# Nanobody design against a HicB-like antitoxin

The target was the HicB-like antitoxin of toxin-antitoxin system domain-containing protein.

Target sequence: MKNKEFYVVIERDEDGIYIGEVPQLKACYSQGETIDELMQNIREVIEMCLEELQEDSTTEFIGVHKMVI

Starting nanobody, numbered sequentially: QVQLQESGGGLVQAGGSLRVSCAASGRTRRFLGMAWFRQAPGKEREFLAAMNFRGDTEYGDSVRGRFTISRDYAKNSVDLQLDGLRPEDTAVYYCAATEFSVSVNIEKRMQYWGQGTQVTVSS

All structures and binding outcomes were computed, not measured.

## Candidate 1: V104→I

The binder's V104, in CDR3, rested against E52 on a target helix. The predicted verdict on V104→I was an equivalent binder, so the starting design remained the template, the best design so far. Isoleucine only grazed E52, and its extra carbon apparently added nothing.

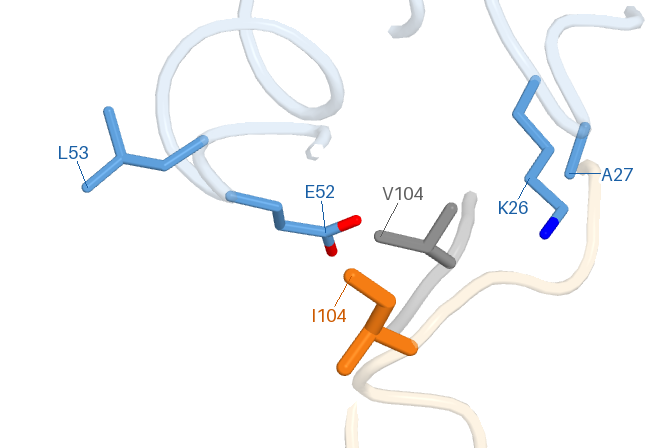
V104→I, with the old side chain in gray, the new one in orange and target K26, A27, E52 and L53 in blue. Throughout, dashed lines are the polar contacts of just the one model drawn; the description keeps to bonds found in a majority of the models.

## Candidate 2: S103→G

S103 in CDR3 formed a hydrogen bond with target E52. The S103→G variant was predicted to bind about as well as the template and was not kept. Glycine lost that bond and merely brushed target A27, suggesting that the serine hydroxyl contributed little.

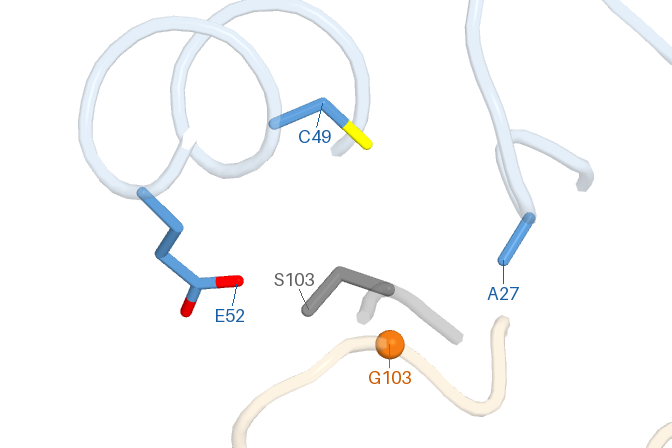
S103→G beside target A27, C49 and E52.

## Candidate 3: L32→G/R109→V

L32 in CDR1 lay against the target strand at Y29, S30 and Q31, while R109 in CDR3 touched target M48 and formed a salt bridge with E52. When L32→G/R109→V was introduced, the modelled complex was weaker, and the template stood.

The variant could not be placed reliably on the target. Shortening both side chains probably removed useful contact surface, although their separate costs were unknown.

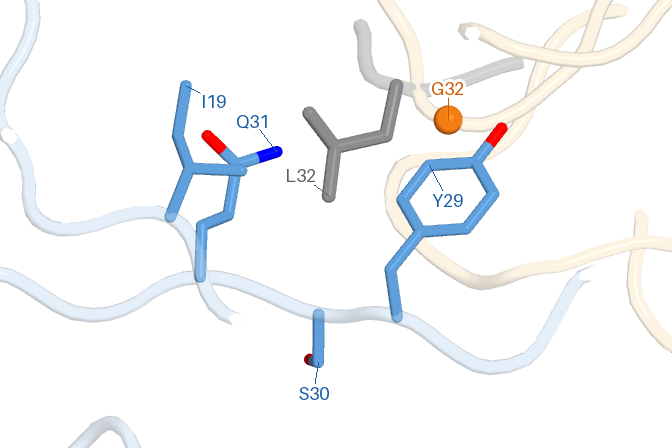
L32→G beside target I19, Y29, S30 and Q31.

## Candidate 4: E99→T/R109→W

In CDR3, E99 made a backbone hydrogen bond to target Q31, and R109 contacted target M48 and E52. Swapping in E99→T/R109→W left the nanobody a far stronger predicted binder, and it became the template.

T99 kept the backbone bond, while W109 traded the salt bridge for packing against target M48 and E51. Binder F100 gained contact with target S30 and M48. Binder R54 replaced N52 against target Y29 and lost its salt bridge to target E21.

Tryptophan's broad ring plausibly suited the nonpolar methionine, and removing a glutamate may have eased repulsion from this acidic target. Neither mutation was tested alone.

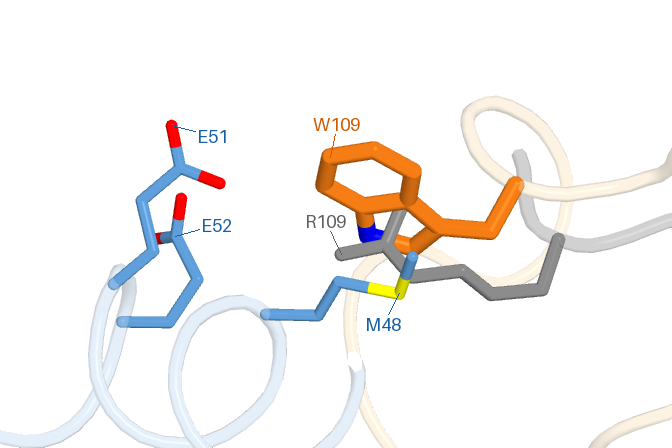
R109→W beside target M48, E51 and E52.

## Candidate 5: S103→G/I106→K

Binder S103 now touched target K26 and hydrogen-bonded to its backbone, whereas I106, also in CDR3, had no stable partner. With S103→G/I106→K adopted, the target was predicted to be held more tightly, and both mutations were carried forward.

G103 made a backbone-to-backbone hydrogen bond with target A27, and K106 lay against target E52 and formed a salt bridge with it. E52 also gained a hydrogen bond from binder W109 while losing contact with binder N105. The new charge pair was a plausible source of the gain, but glycine's earlier neutral result came from another template, so it may have helped here too.

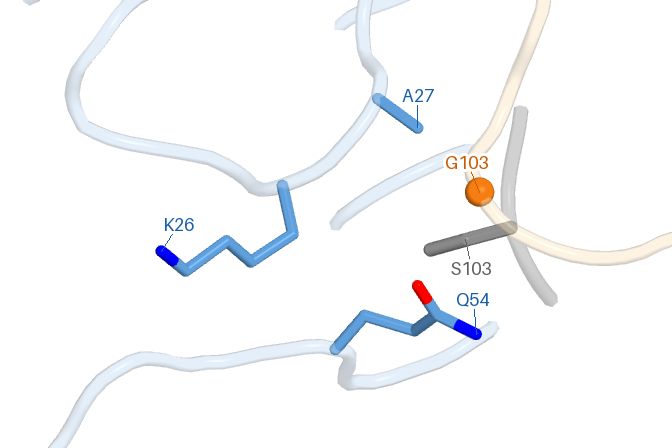
S103→G beside target K26, A27 and Q54.

## Candidate 6: K106→I/W109→R

This pair restored two starting residues. Binder K106 had been paired with target E52, and binder W109 had covered M48 and E52, hydrogen-bonding to the latter. The computed verdict on K106→I/W109→R was a severely impaired binder, and it was discarded.

No dependable bound structure emerged. T99 and G103 were still present, so the earlier gains seemed to rely on K106, W109 or both.

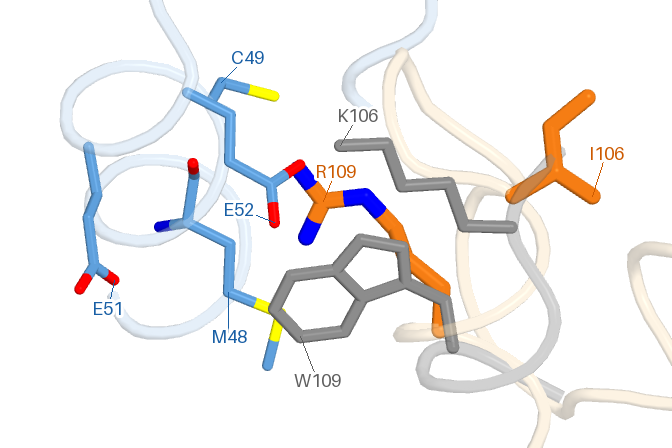
K106→I/W109→R beside target M48, C49, E51 and E52.

## Candidate 7: F31→I/D56→E

Neither F31 in CDR1 nor D56 in CDR2 touched the target consistently. The F31→I/D56→E variant was a stronger predicted binder than the template and replaced it.

The new residues also lacked stable contacts. Elsewhere, binder R30 and T99 exchanged polar bonds for packing against target E33 and Q31, respectively. These shifts did not explain the improvement.

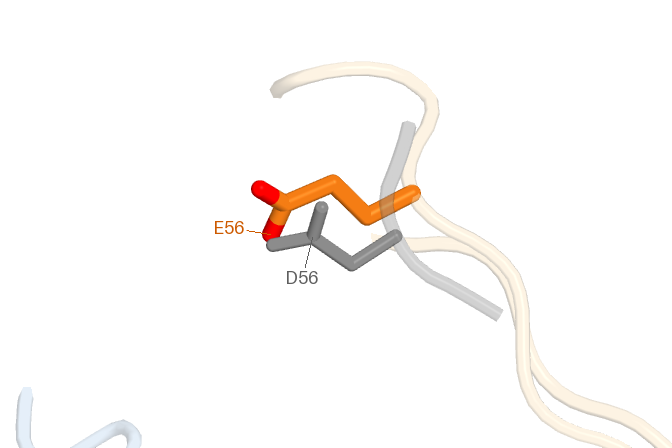
D56→E, with no target residue close enough to draw.

## Candidate 8: V104→I

Binder V104 still rested on target E52 in the updated template. When V104→I was introduced here, the modelled complex was far weaker, and valine stayed.

The variant had no reliable placement on the target. Since the same mutation was neutral in candidate 1, the remodelled CDR3 may have left less room for a larger side chain.

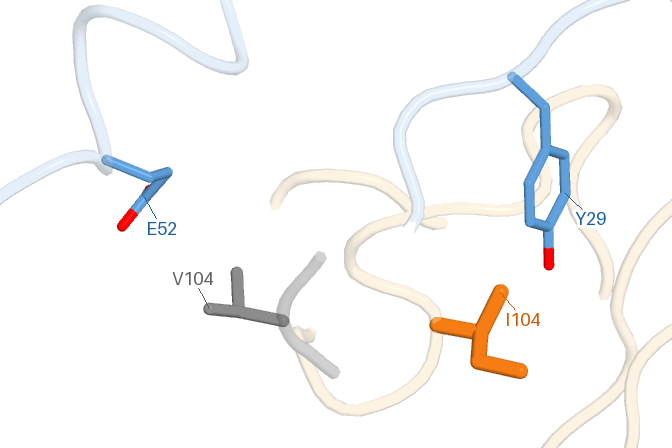
V104→I laid onto the earlier design's pose, with target Y29 and E52.

## Candidate 9: T98→S

T98 in CDR3 had no lasting contact with the target. Swapping in T98→S left an about equally good predicted binder, and the template was unchanged. Serine made no stable contact either. Binder R29 and R30 gained salt bridges to target D13, E14 and D15 while CDR1 lost some packing, changes that may have cancelled out.

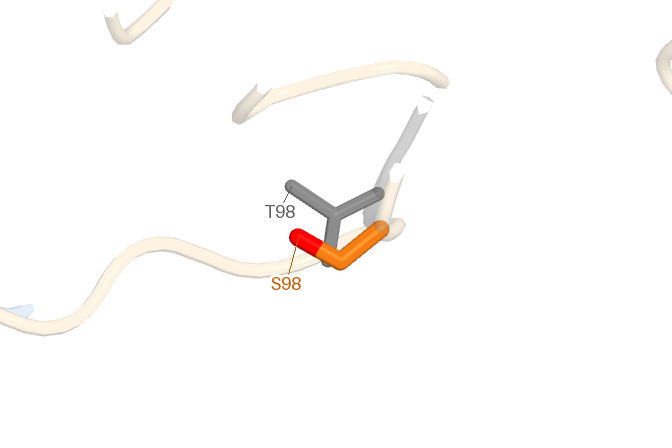
T98→S, with no target residue within drawing range.

## Candidate 10: K108→N

K108 in CDR3 only skimmed target E52. With K108→N in place, the target was predicted to be held far more weakly, so lysine was retained.

Asparagine found no steady partner, and binder K106 lost its packing against E52. Lysine's charge may have attracted the acidic helix from a distance, which would explain how so faint a contact could matter so much.

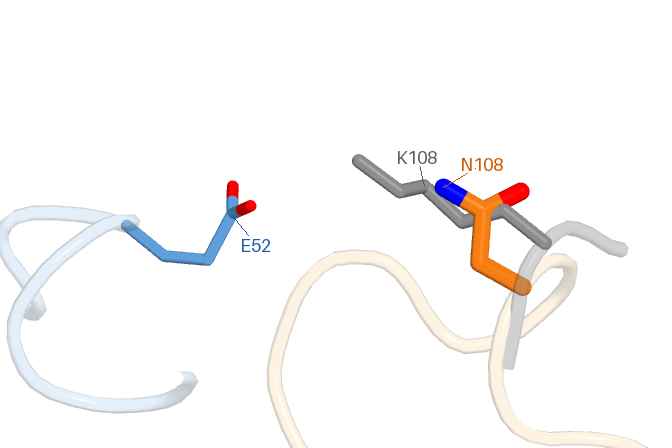
K108→N beside target E52.

## Candidate 11: S101→N/W109→Y

S101 in CDR3 hydrogen-bonded to the backbones of target A27 and Y29 and nestled against Y29. Binder W109 contacted target M48 and E52. The predicted verdict on S101→N/W109→Y was a greatly impaired binder, and it was dropped.

Its binding geometry was uncertain. Asparagine may have been too large for serine's position, or tyrosine may have covered the helix less well than tryptophan.

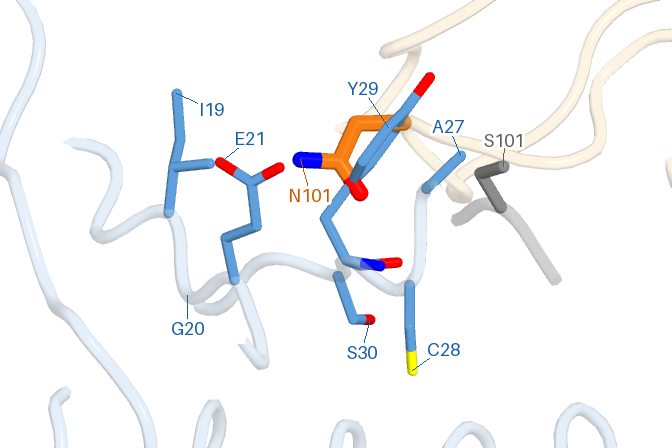
S101→N laid onto the earlier design's pose, with target residues including A27, C28, Y29 and S30.

## Candidate 12: G103→A/K106→R

Binder G103 shared a backbone hydrogen bond with target A27, and binder K106 formed a salt bridge with target E52. The G103→A/K106→R variant was a far weaker predicted binder than the template and was set aside.

No trustworthy complex was obtained, although charge was preserved. Alanine might have disfavored a backbone shape open to glycine, or arginine's bulkier tip might have fitted poorly.

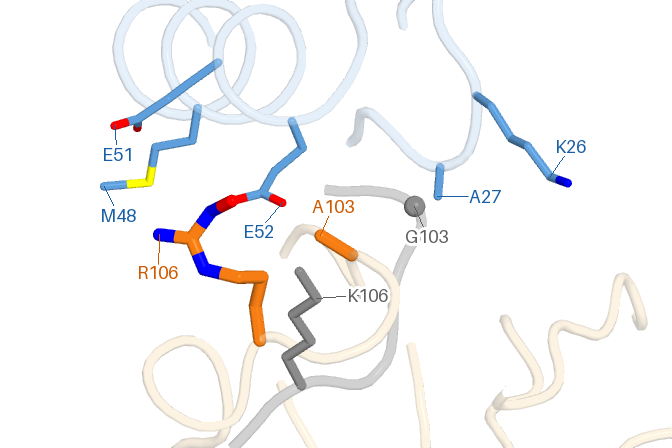
G103→A/K106→R beside target K26, A27, M48, E51 and E52.

## Candidate 13: N105→P

N105 in CDR3 no longer had a stable target contact. When N105→P was introduced, the modelled complex was tighter, and this variant became the template.

Proline did not engage the target consistently either. Binder R29 gained salt bridges to target E14 and D15, and binder R30 to target D13, but the same bridges had brought no net benefit in candidate 9. Proline restricts the backbone and may have steadied CDR3 in its bound shape.

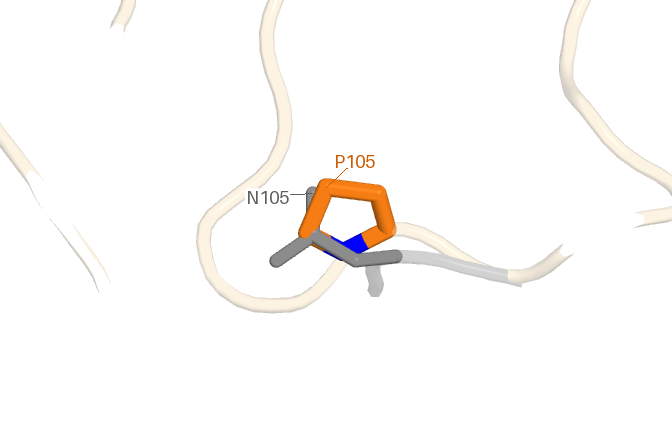
N105→P, with the old binder laid onto the new pose and no target residue near enough to draw.

## Candidate 14: N52→Y/T99→S

N52 in CDR2 lightly touched target A27 and Y29, and binder T99 made a backbone hydrogen bond to target Q31. Swapping in N52→Y/T99→S left a weaker predicted binder, which was not kept.

Y52 settled against A27, and S99 preserved the backbone bond. Binder E56 lost the contact it had by then made with A27, and binder K106 lost a salt bridge to target E51. Tyrosine may have crowded out E56, or threonine's methyl group may have supported CDR3.

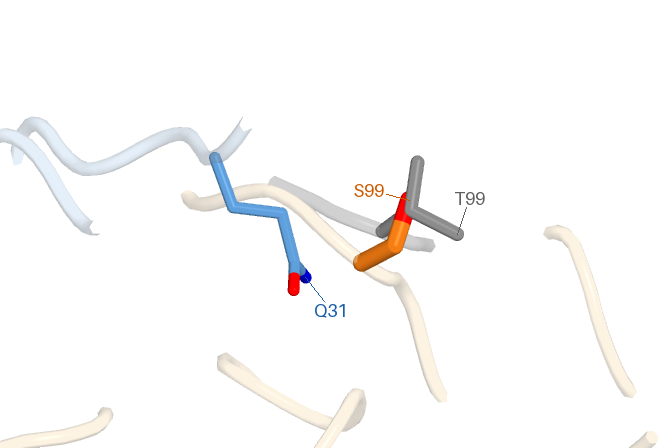
T99→S beside target Q31.

## Candidate 15: N52→R/R54→L

In CDR2, N52 grazed target A27 and Y29, while R54 leaned on Y29 and formed a salt bridge with target E11. With N52→R/R54→L in place, the target was expected to be held far more weakly, and the template stood.

R52 touched A27, and L54 packed against Y29 and made a backbone hydrogen bond to it. However, the E11 bridge disappeared, as did the contacts of binder F53 with target I19 and binder E56 with A27. The lost charge pair could have been responsible, as could bulk at position 52, a feature shared with candidate 14.

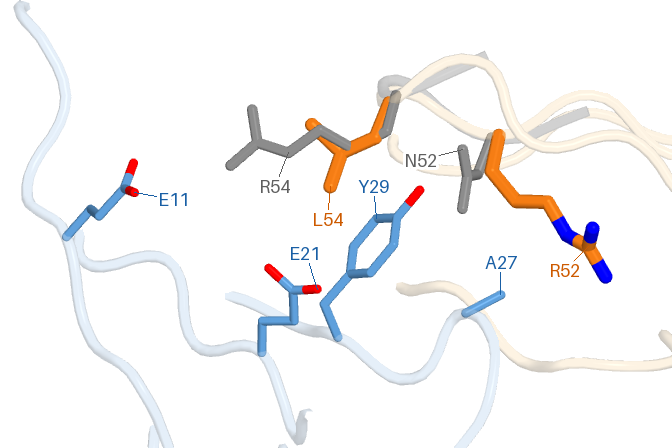
N52→R/R54→L beside target E11, E21, A27 and Y29.

## Candidate 16: R30→F/S101→N

R30 in CDR1 formed salt bridges with target D13 and D15, lay against I17 and Q31, and hydrogen-bonded to Q31. Binder S101 bonded to the target backbone at A27 and Y29. The computed verdict on R30→F/S101→N was a severely impaired binder, and neither mutation was kept.

The variant could not be positioned with confidence. Phenylalanine could not have replaced arginine's salt bridges, but S101→N had also featured in candidate 11, so either mutation may have caused the loss.

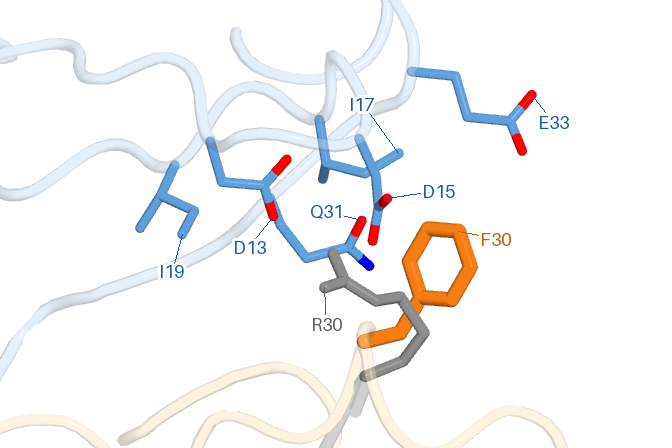
R30→F beside target D13, D15, I17, I19, Q31 and E33.

## Candidate 17: R29→K

R29 in CDR1 formed salt bridges with E14 and D15 in a target loop. The R29→K variant was essentially no different from the template in predicted binding, and arginine stayed. Lysine kept both bridges, although binder R30 lost its own to D15. Positive charge seemed to matter more here than side-chain shape.

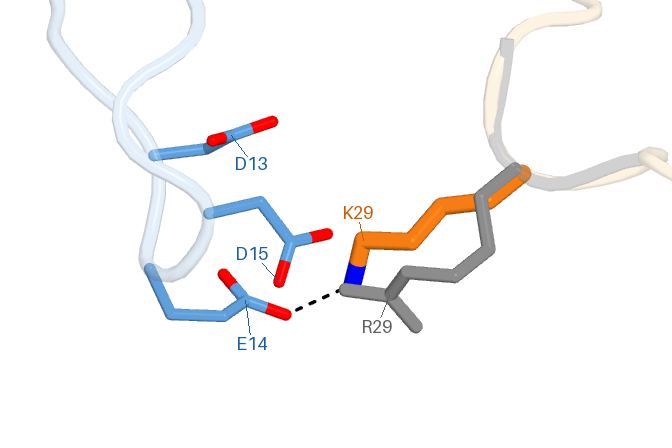
R29→K beside target D13, E14 and D15.

## Candidate 18: R27→K

R27 in CDR1 made only glancing contact with target E33. When R27→K was introduced, the modelled complex was about as tight as before, and the template was retained. Lysine had no stable partner, consistent with a position at the edge of the interface.

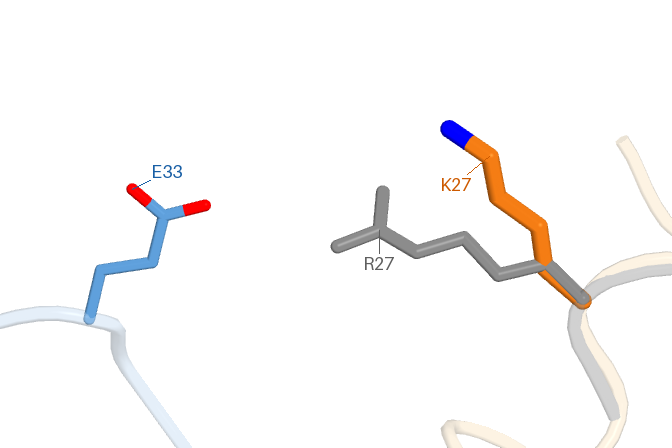
R27→K beside target E33.

## The best design

Candidate 13 was the best overall and was predicted to bind far better than the starting nanobody, with a confidently modelled interface. It carried F31→I/D56→E/E99→T/S103→G/N105→P/I106→K/R109→W.

Final sequence: QVQLQESGGGLVQAGGSLRVSCAASGRTRRILGMAWFRQAPGKEREFLAAMNFRGETEYGDSVRGRFTISRDYAKNSVDLQLDGLRPEDTAVYYCAATTFSVGVPKEKWMQYWGQGTQVTVSS

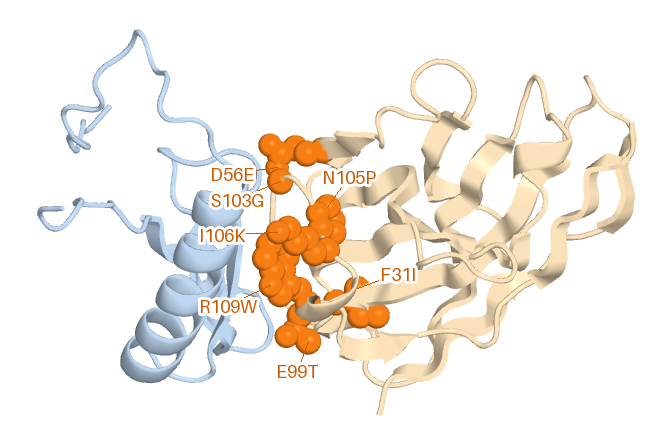
The whole final complex, with the target in pale blue, the binder in pale orange and side chains that differ from the start as orange spheres.

## What the target wanted from a binder

The predictions favored positive side chains facing two acidic patches. Binder R29, R30 and R54 met target E11, D13, E14 and D15, with lysine serving equally well at 29. Binder K106 and K108 met E51 and E52 on the target helix.

Between these patches, the favored design combined nonpolar packing with backbone hydrogen bonds. Binder F100, V102 and W109 gathered around target M48, and binder L32 and F53 covered the target strands at I19 and Y29 to Q31. Binder T99, S101 and V102 bonded along target A27 to Q31. The predictions also favored a CDR3 with small residues at 101 and 103, valine at 104 and proline at 105, probably for its shape.

The clearest mutations to avoid were K108→N and, in the remodelled loop, V104→I, each of which sharply weakened predicted binding on its own. Paired mutations argued less directly against enlarging binder positions 52, 101 or 103, and against replacing R30, L32, R54, T99, K106 or W109.